Variants of a minibinder designed against SecB

The target was the protein-export chaperone SecB from Enterobacteriaceae.

Target sequence: MKFSLSSMWVDSFSLTPTTKPNETGEEFTMNVESAVDFNSVNKSEFRFSISIKLHKNERFIFNACQMAIVKFDKEMSEEEAQKTVSTADAAQYLYPYLRAFVISTLRLAGYNNVNLPVVIFQ

Starting binder sequence: QDPLAERIPFSASAELLPPRPGDPFNEPRIVLRLNYTGPGDGAHVGRTPAARERFEAAKARADELNAAR

Computed backbone of the complex, before any changes:
Amino acid sequence: MKFSLSSMWVDSFSLTPTTKPNETGEEFTMNVESAVDFNSVNKSEFRFSISIKLHKNERFIFNACQMAIVKFDKEMSEEEAQKTVSTADAAQYLYPYLRAFVISTLRLAGYNNVNLPVVIFQ
Amino acid sequence: QDPLAERIPFSASAELLPPRPGDPFNEPRIVLRLNYTGPGDGAHVGRTPAARERFEAAKARADELNAAR
């Protein structure tokens, strides 16, 4: 069984400059959340999502959500789909795009020294 | 709590959540979360044996939740 990405977009993002310390006092706090969302009406279609919240201590808070629509070549039961795609797959496929968006957007906004892991699911 | 374990830079978890209100993708969803806190270059996040072990446990939890619903 194969699937393809049919569309991909950043659903939302925000950048808030701030002098507020993050909760840990460390230079970065990074929270990543991924999910596979199922469409009960169109069972050949799923949505991958990955979100990040990044708080650089006393510099900024950045949020972004990357989404993609995934299509199989036929309708699938939710059980079949769940055996074929996993939440880790969503993270693996989308994270490089999210990382590129975050780093590029922060750089354009003047935050040039932001690095993120190249991979987070190995 | 163990002071040496107090500063764990990486954690992972999995959770079954209800659908978001008004979302056309309206089935319960399994969410996988990763958290990192530490120095400014997080390039090594997820590369330690401890980080991998926590991620694998979260993946296993996600599989368990998926099988139960």

All structures and binding effects described here were predicted by computation, and none was measured experimentally.

Step 1. The edit F25R replaced binder loop residue Phe25, which lay against target residues Asp37, Phe38, Asn39, Glu45, Phe46, Arg47 and Ile69. Predicted binding was reduced, and the starting design remained the parent sequence. The variant could not be placed reliably on the target. Arginine probably made a poor substitute for a flat, nonpolar ring, especially beside the target's positively charged Arg47.

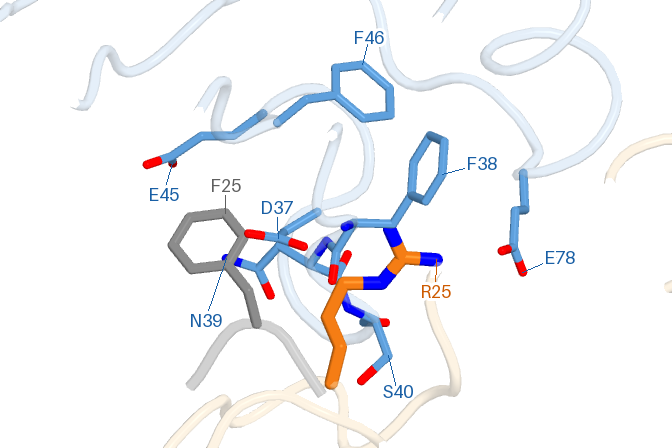
F25R laid onto the earlier pose, with the old side chain in gray, the new one in orange and target residues, including Asp37, Phe38 and Phe46, in blue. These views use one predicted model apiece and draw its polar contacts as dashes; the discussion ignores those that don't recur across predictions.

Step 2. D41A shortened Asp41, a binder loop residue that rested against target Asn115. Predicted affinity was lower, and the edit was not kept. No dependable bound structure emerged, but alanine may have removed a useful polar partner for the target's asparagine.

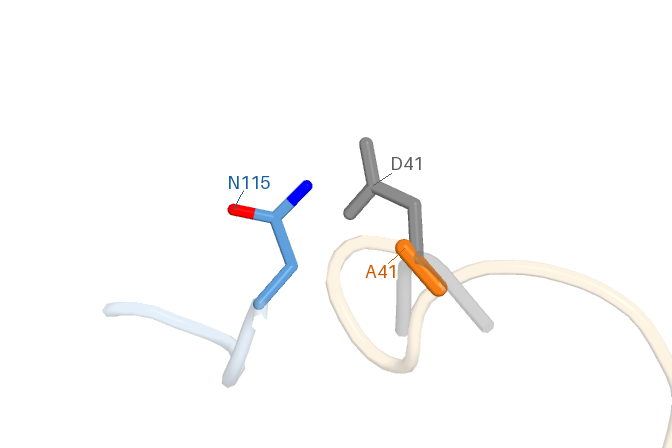
D41A beside target Asn115.

Step 3. G42P placed proline in the same binder loop, where Gly42 only grazed target Asn115 and Pro117. Predicted binding was greatly improved, and the variant became the parent sequence. Pro42 packed against target Phe28, Met30, Leu116 and Pro117, while binder Asp41 gained contact with target Phe28 and binder Ala43 with target Asn115. The ring probably covered a hydrophobic patch and stiffened the loop, outweighing contacts lost at binder positions 25 to 27.

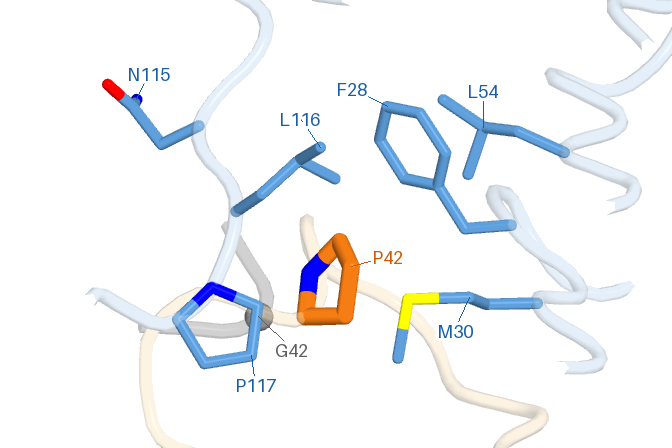
G42P with target Phe28, Met30, Leu116 and Pro117.

Step 4. R20E and L32H were made together. Binder loop residue Arg20 sat near the like charge of target Arg47. Leu32, in the binder's second strand, paired its backbone with target Ser34 and touched target Thr87, Ala88 and Phe121. The pair was predicted to be strongly deleterious and was discarded. Its binding mode was uncertain. Polar histidine may have suited the largely nonpolar site poorly, although the effects of the two edits could not be separated.

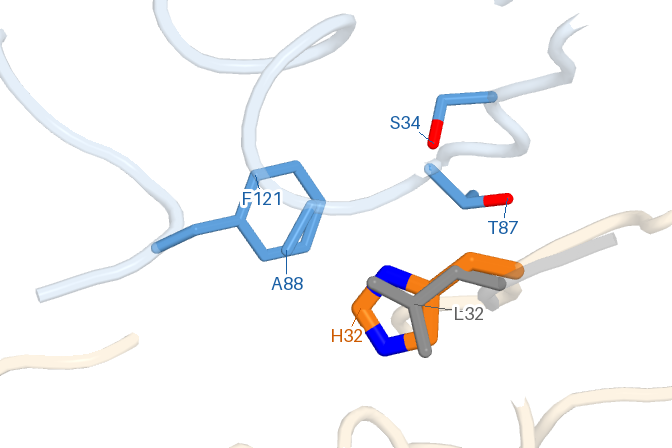
L32H with target Ser34, Thr87, Ala88 and Phe121.

Step 5. R29V and I30G altered the binder's second strand, where Arg29 formed a salt bridge with target Asp37 and Ile30 lightly touched target Ser34, Ala35, Val36 and Thr87. Predicted affinity was much lower, so neither edit was retained. No reliable complex was obtained. Loss of the charge pair, loosening of the strand by glycine, or both could have been responsible.

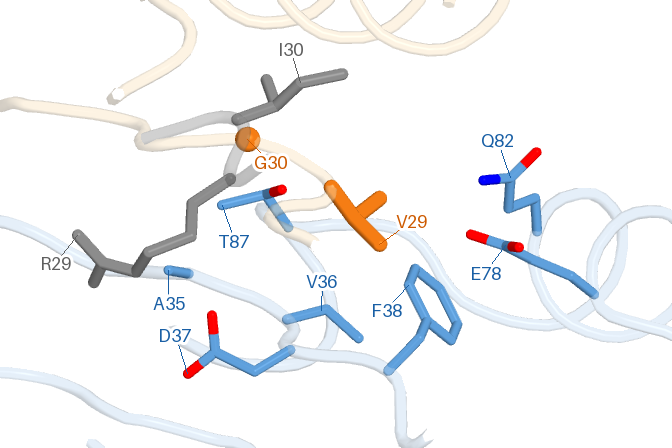
R29V and I30G laid onto the earlier pose, with target Val36, Asp37, Phe38 and Thr87.

Step 6. P39V changed a binder loop proline that made only glancing contact with target Glu26 and Glu27. The edit was predicted to be highly damaging, and Pro39 stayed. Val39 brushed the same residues and target Phe28. Binder Asn26 gained hydrogen bonds, but binder Leu32, Thr37 and Asp41 lost contact with target Thr87, Thr24 and Phe28, respectively. Direct contacts did not explain so large an effect; proline may have fixed the shape of the loop leaving the strand.

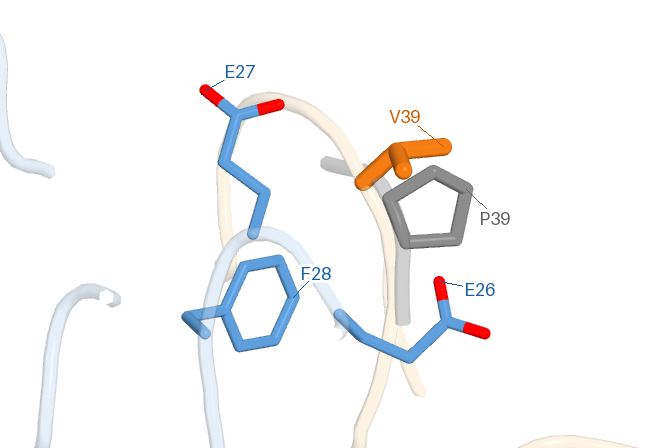
P39V near target Glu26, Glu27 and Phe28.

Step 7. D41N removed the charge from binder Asp41, which now touched target Phe28 and Asn115 and hydrogen-bonded to the latter. Predicted binding was reduced, leaving the parent sequence in place. Asn41 kept both neighbors, reached target Val114 and hydrogen-bonded to the backbone of target Asn113 and Asn115. However, binder Pro42 lost contact with target Leu116 and Pro117, suggesting that the new bonds came at the expense of hydrophobic packing.

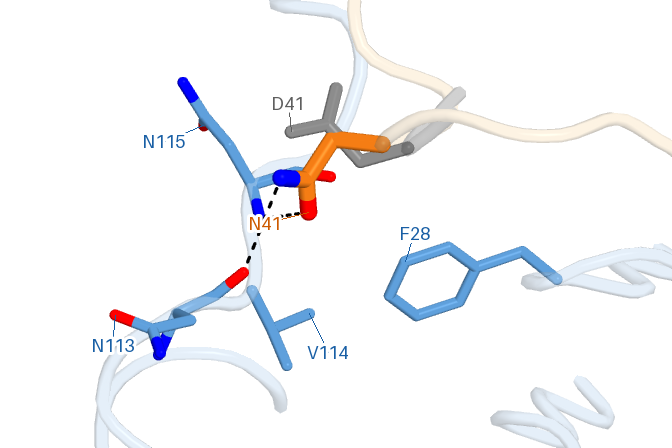
D41N with target Phe28, Asn113, Val114 and Asn115.

Step 8. G38S added a side chain at the end of the binder's second strand, where Gly38 made backbone hydrogen bonds with target Glu27 and Phe28. Predicted affinity was far lower, and glycine was kept. The variant had no well-defined position on the target. This site probably needed either the small size of glycine or backbone angles that other residues adopt poorly.

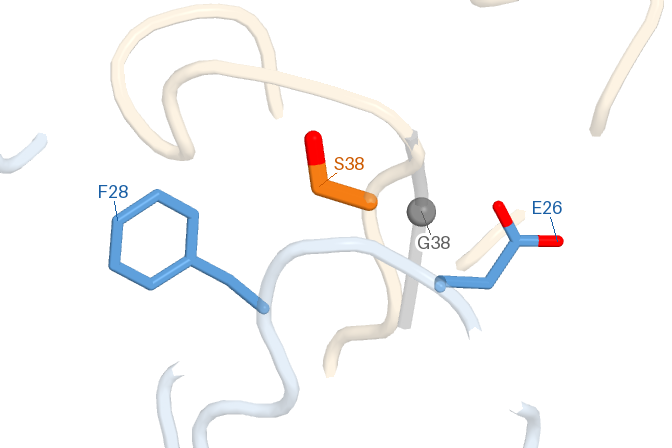
G38S beside target Glu26 and Phe28.

Step 9. R7Q was combined with L32E. Arg7, in the binder's first helix, had no persistent target contact, whereas binder Leu32 paired with target Ser34 and lay against target Thr87, Ala88 and Phe121. Predicted binding was sharply reduced, and both edits were dropped. Gln7 also made no steady contact. Glu32 kept the backbone pairing and hydrogen-bonded to target Thr87 but lost target Ala88, while binder Pro42 lost target Leu116 and Pro117. A charge in a mostly nonpolar site was the likelier cause, though L32E was not tested alone.

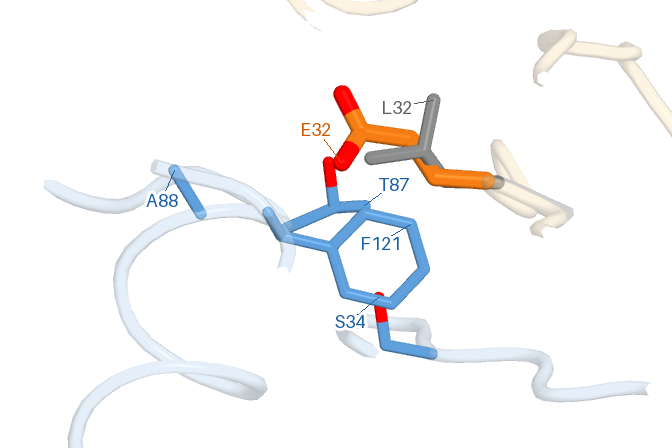
L32E with target Ser34, Thr87, Ala88 and Phe121.

Step 10. D23L replaced binder loop residue Asp23, which formed a salt bridge with target Arg47. The edit was predicted to be deleterious and was not carried forward. Leu23 found no lasting partner, and new contacts from binder Pro24 to target Asn39 and Ser40 apparently did not make up for the lost charge pair.

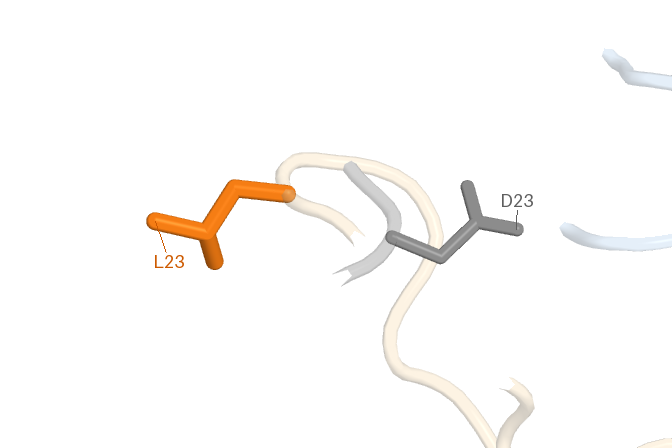
D23L, with the earlier binder laid onto the new pose and no target residue close enough to be drawn.

Step 11. I30M exchanged binder strand residue Ile30, in light contact with target Ser34, Ala35, Val36 and Thr87, for methionine. Predicted affinity was much lower, and the parent sequence stood. Met30 touched the same residues just as lightly. Packing increased around binder Phe25 and Glu27, but binder Asp41 lost target Phe28 and binder Pro42 lost target Met30 and Leu116. A long, flexible side chain may have supported the strand less well than a beta-branched one.

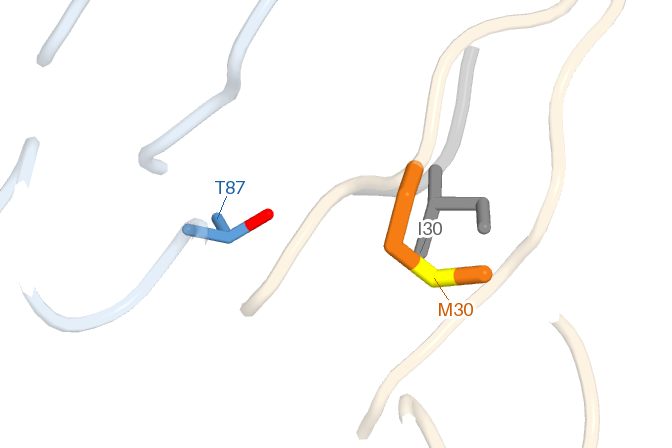
I30M beside target Thr87.

Step 12. I30V shortened the same binder isoleucine, which skimmed target Ser34 to Val36 and Thr87. The edit was predicted to be beneficial and joined G42P in the parent sequence. Val30 kept those marginal contacts, while target Phe38 gained a backbone hydrogen bond from binder Asn26 and packing from binder Glu27. Binder Phe25 regained target Glu45, although binder Asn66 lost its packing with target Gln82. Valine preserved the beta-branching that favors strands, and its smaller size may have let the preceding loop settle closer.

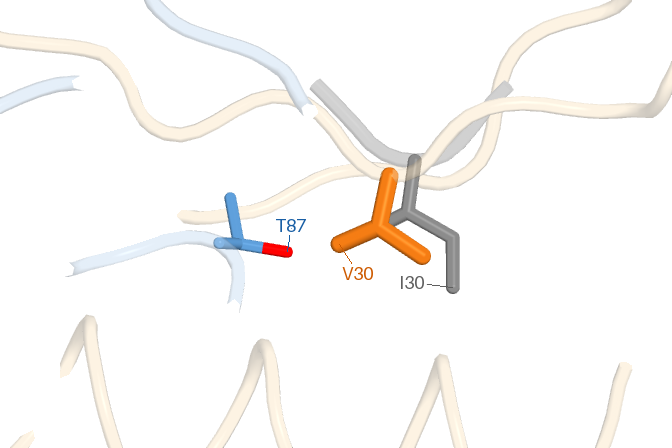
I30V beside target Thr87.

Step 13. Y36F removed the hydroxyl from binder strand residue Tyr36, which packed against target Phe28 and Met30 and paired its backbone with the latter. Predicted binding was reduced, and the parent sequence was retained. Phe36 kept the Met30 interactions but touched target Ile120 in place of Phe28, and binder Ala12 and Leu32 lost contact with target Phe121. In this background, the altered ring packing may have unsettled the neighboring hydrophobic contacts.

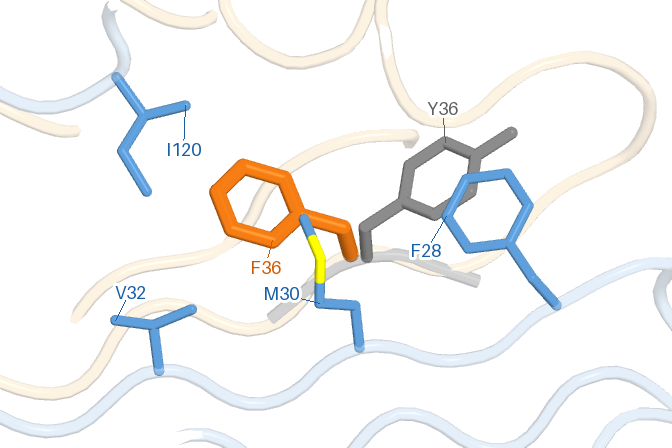
Y36F with target Phe28, Met30, Val32 and Ile120.

Step 14. A51Y enlarged Ala51, a residue in the binder's second helix with no consistent target contact. Predicted affinity was lower, so the parent sequence did not change. Tyr51 lay against target Ile120 and hydrogen-bonded to its backbone. Meanwhile, binder Ala12 lost target Phe121, and binder Thr37 traded packing with target Thr24 and Glu26 for a hydrogen bond to Thr24. Fitting the large ring into this sequence may have cost more than its contacts returned.

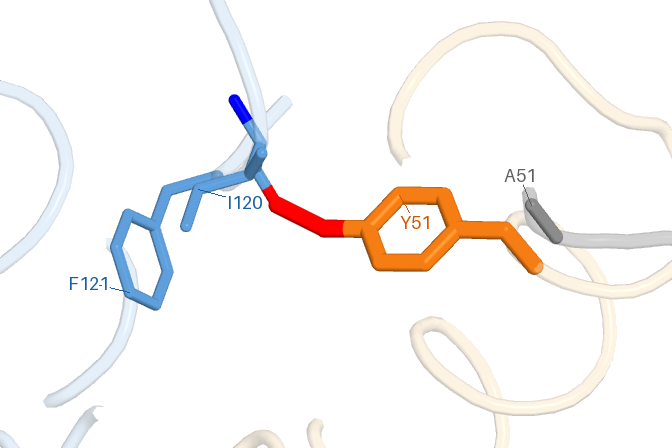
A51Y near target Ile120 and Phe121.

Step 15. K59L replaced Lys59 of the binder's second helix, which touched target Ala88 and Phe121 and hydrogen-bonded to the Phe121 backbone. The edit was predicted to be damaging and was set aside. Leu59 retained only the Ala88 contact, and nearby binder Phe55 lost target Ile120. Leucine presumably fell short because it lacked both the reach and the amino group of lysine.

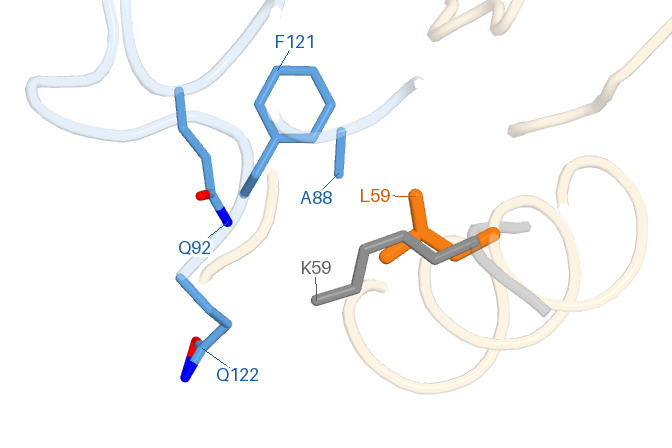
K59L with target Ala88, Gln92, Phe121 and Gln122.

Step 16. A43P altered binder loop residue Ala43, which rested on target Asn115 and shared a backbone hydrogen bond with it. Predicted binding was essentially unchanged, and Ala43 was kept. Pro43, which had no backbone amide hydrogen to donate, lost those interactions and only grazed target Pro117. A new hydrogen bond from the binder Val30 backbone to target Thr87, or a stiffer loop, may have offset the loss.

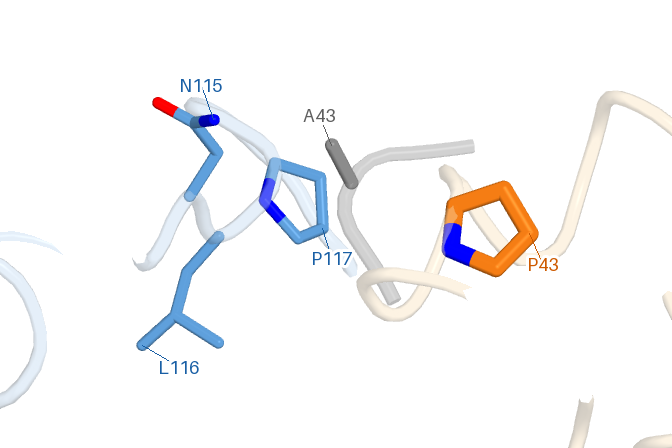
A43P with target Asn115, Leu116 and Pro117.

Step 17. Y36F and A51Y were applied together. In the parent sequence, binder Tyr36 touched target Phe28 and Met30, and binder Ala51 had no steady partner. Predicted affinity was higher, although each edit alone had lowered it, and both entered the parent sequence. Phe36 held target Met30, and Tyr51 packed against target Ile120 and bonded to its backbone. Binder Ile8 reached target Phe28 and binder Val30 paired with target Val36, while binder Asn26 lost its backbone bond to target Phe38. Each new ring had contacted Ile120 when introduced singly, but here only Tyr51 did, so the two edits may have allowed a packing arrangement that neither reached alone.

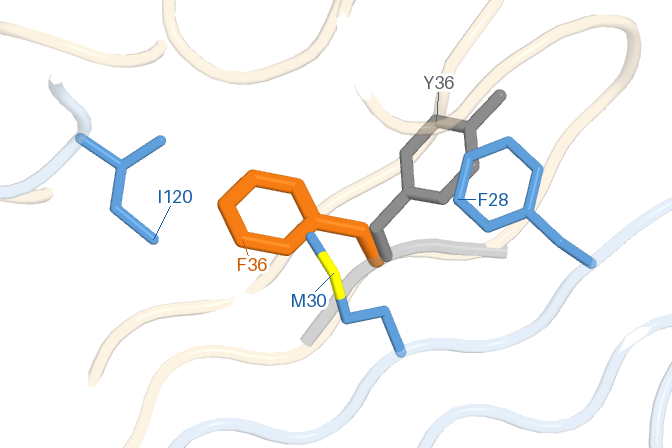
Y36F in the double variant, with target Phe28, Met30 and Ile120.

Step 18. F25W enlarged the ring of binder Phe25, which contacted target Asp37, Phe38, Asn39, Phe46, Arg47 and Ile69. The edit was predicted to be neutral and was not adopted. Trp25 kept all these contacts and added target Glu45. Together with step 1, this suggested that the site favored an aromatic ring but gained little from a larger one.

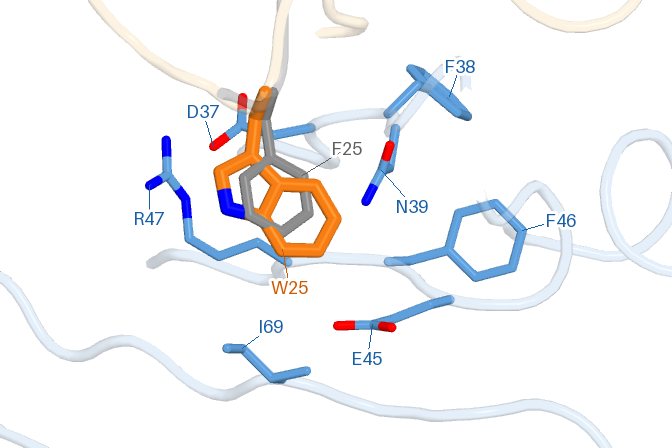
F25W with target Asp37, Phe38, Asn39, Glu45, Phe46, Arg47 and Ile69.

The best design overall was that of step 17, carrying I30V, Y36F, G42P and A51Y. Its predicted binding was greatly improved over the starting design, and its interface was modelled with confidence.

Final binder sequence: QDPLAERIPFSASAELLPPRPGDPFNEPRVVLRLNFTGPGDPAHVGRTPAYRERFEAAKARADELNAAR

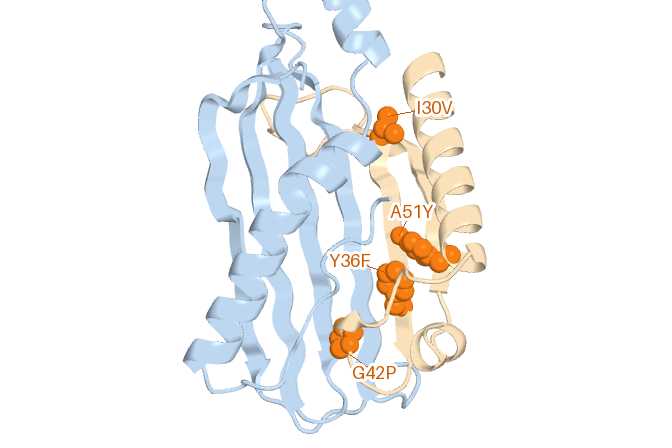
The whole final complex, with the target in pale blue, the binder in pale orange and side chains that differ from the start as orange spheres.

Overall, the predictions favored a binder whose strand, from position 30 to 38, paired backbone to backbone with SecB between Glu27 and Val36. Along this binder strand they favored a small beta-branched residue at position 30 and glycine at 38, followed by proline at 39. Binder Leu32 and Leu34 supplied nonpolar packing around target Phe121, although Leu32 was only changed alongside other edits and Leu34 was never varied.

On either side of the strand, the predictions favored loops carrying rings: an aromatic residue at binder position 25 for the surface around target Phe38 and Ile69, and proline at 42 for target Phe28, Met30 and Leu116, which gave the largest predicted gain. The preferred polar binder residues were Asp23 opposite target Arg47, Asp41 beside target Asn115, and Lys59 near target Ala88. Binder Phe36 and Tyr51, facing target Met30 and Ile120, were predicted to be advantageous only as a pair.

The predictions disfavored arginine at binder position 25, methionine at 30, serine at 38, valine at 39 and the uncharged replacements tried at 23, 41 and 59. Double variants with glycine at 30 or a polar residue at 32 also fared poorly. Added contacts at an edited residue did not ensure higher predicted affinity, particularly when hydrophobic packing was lost elsewhere along the interface.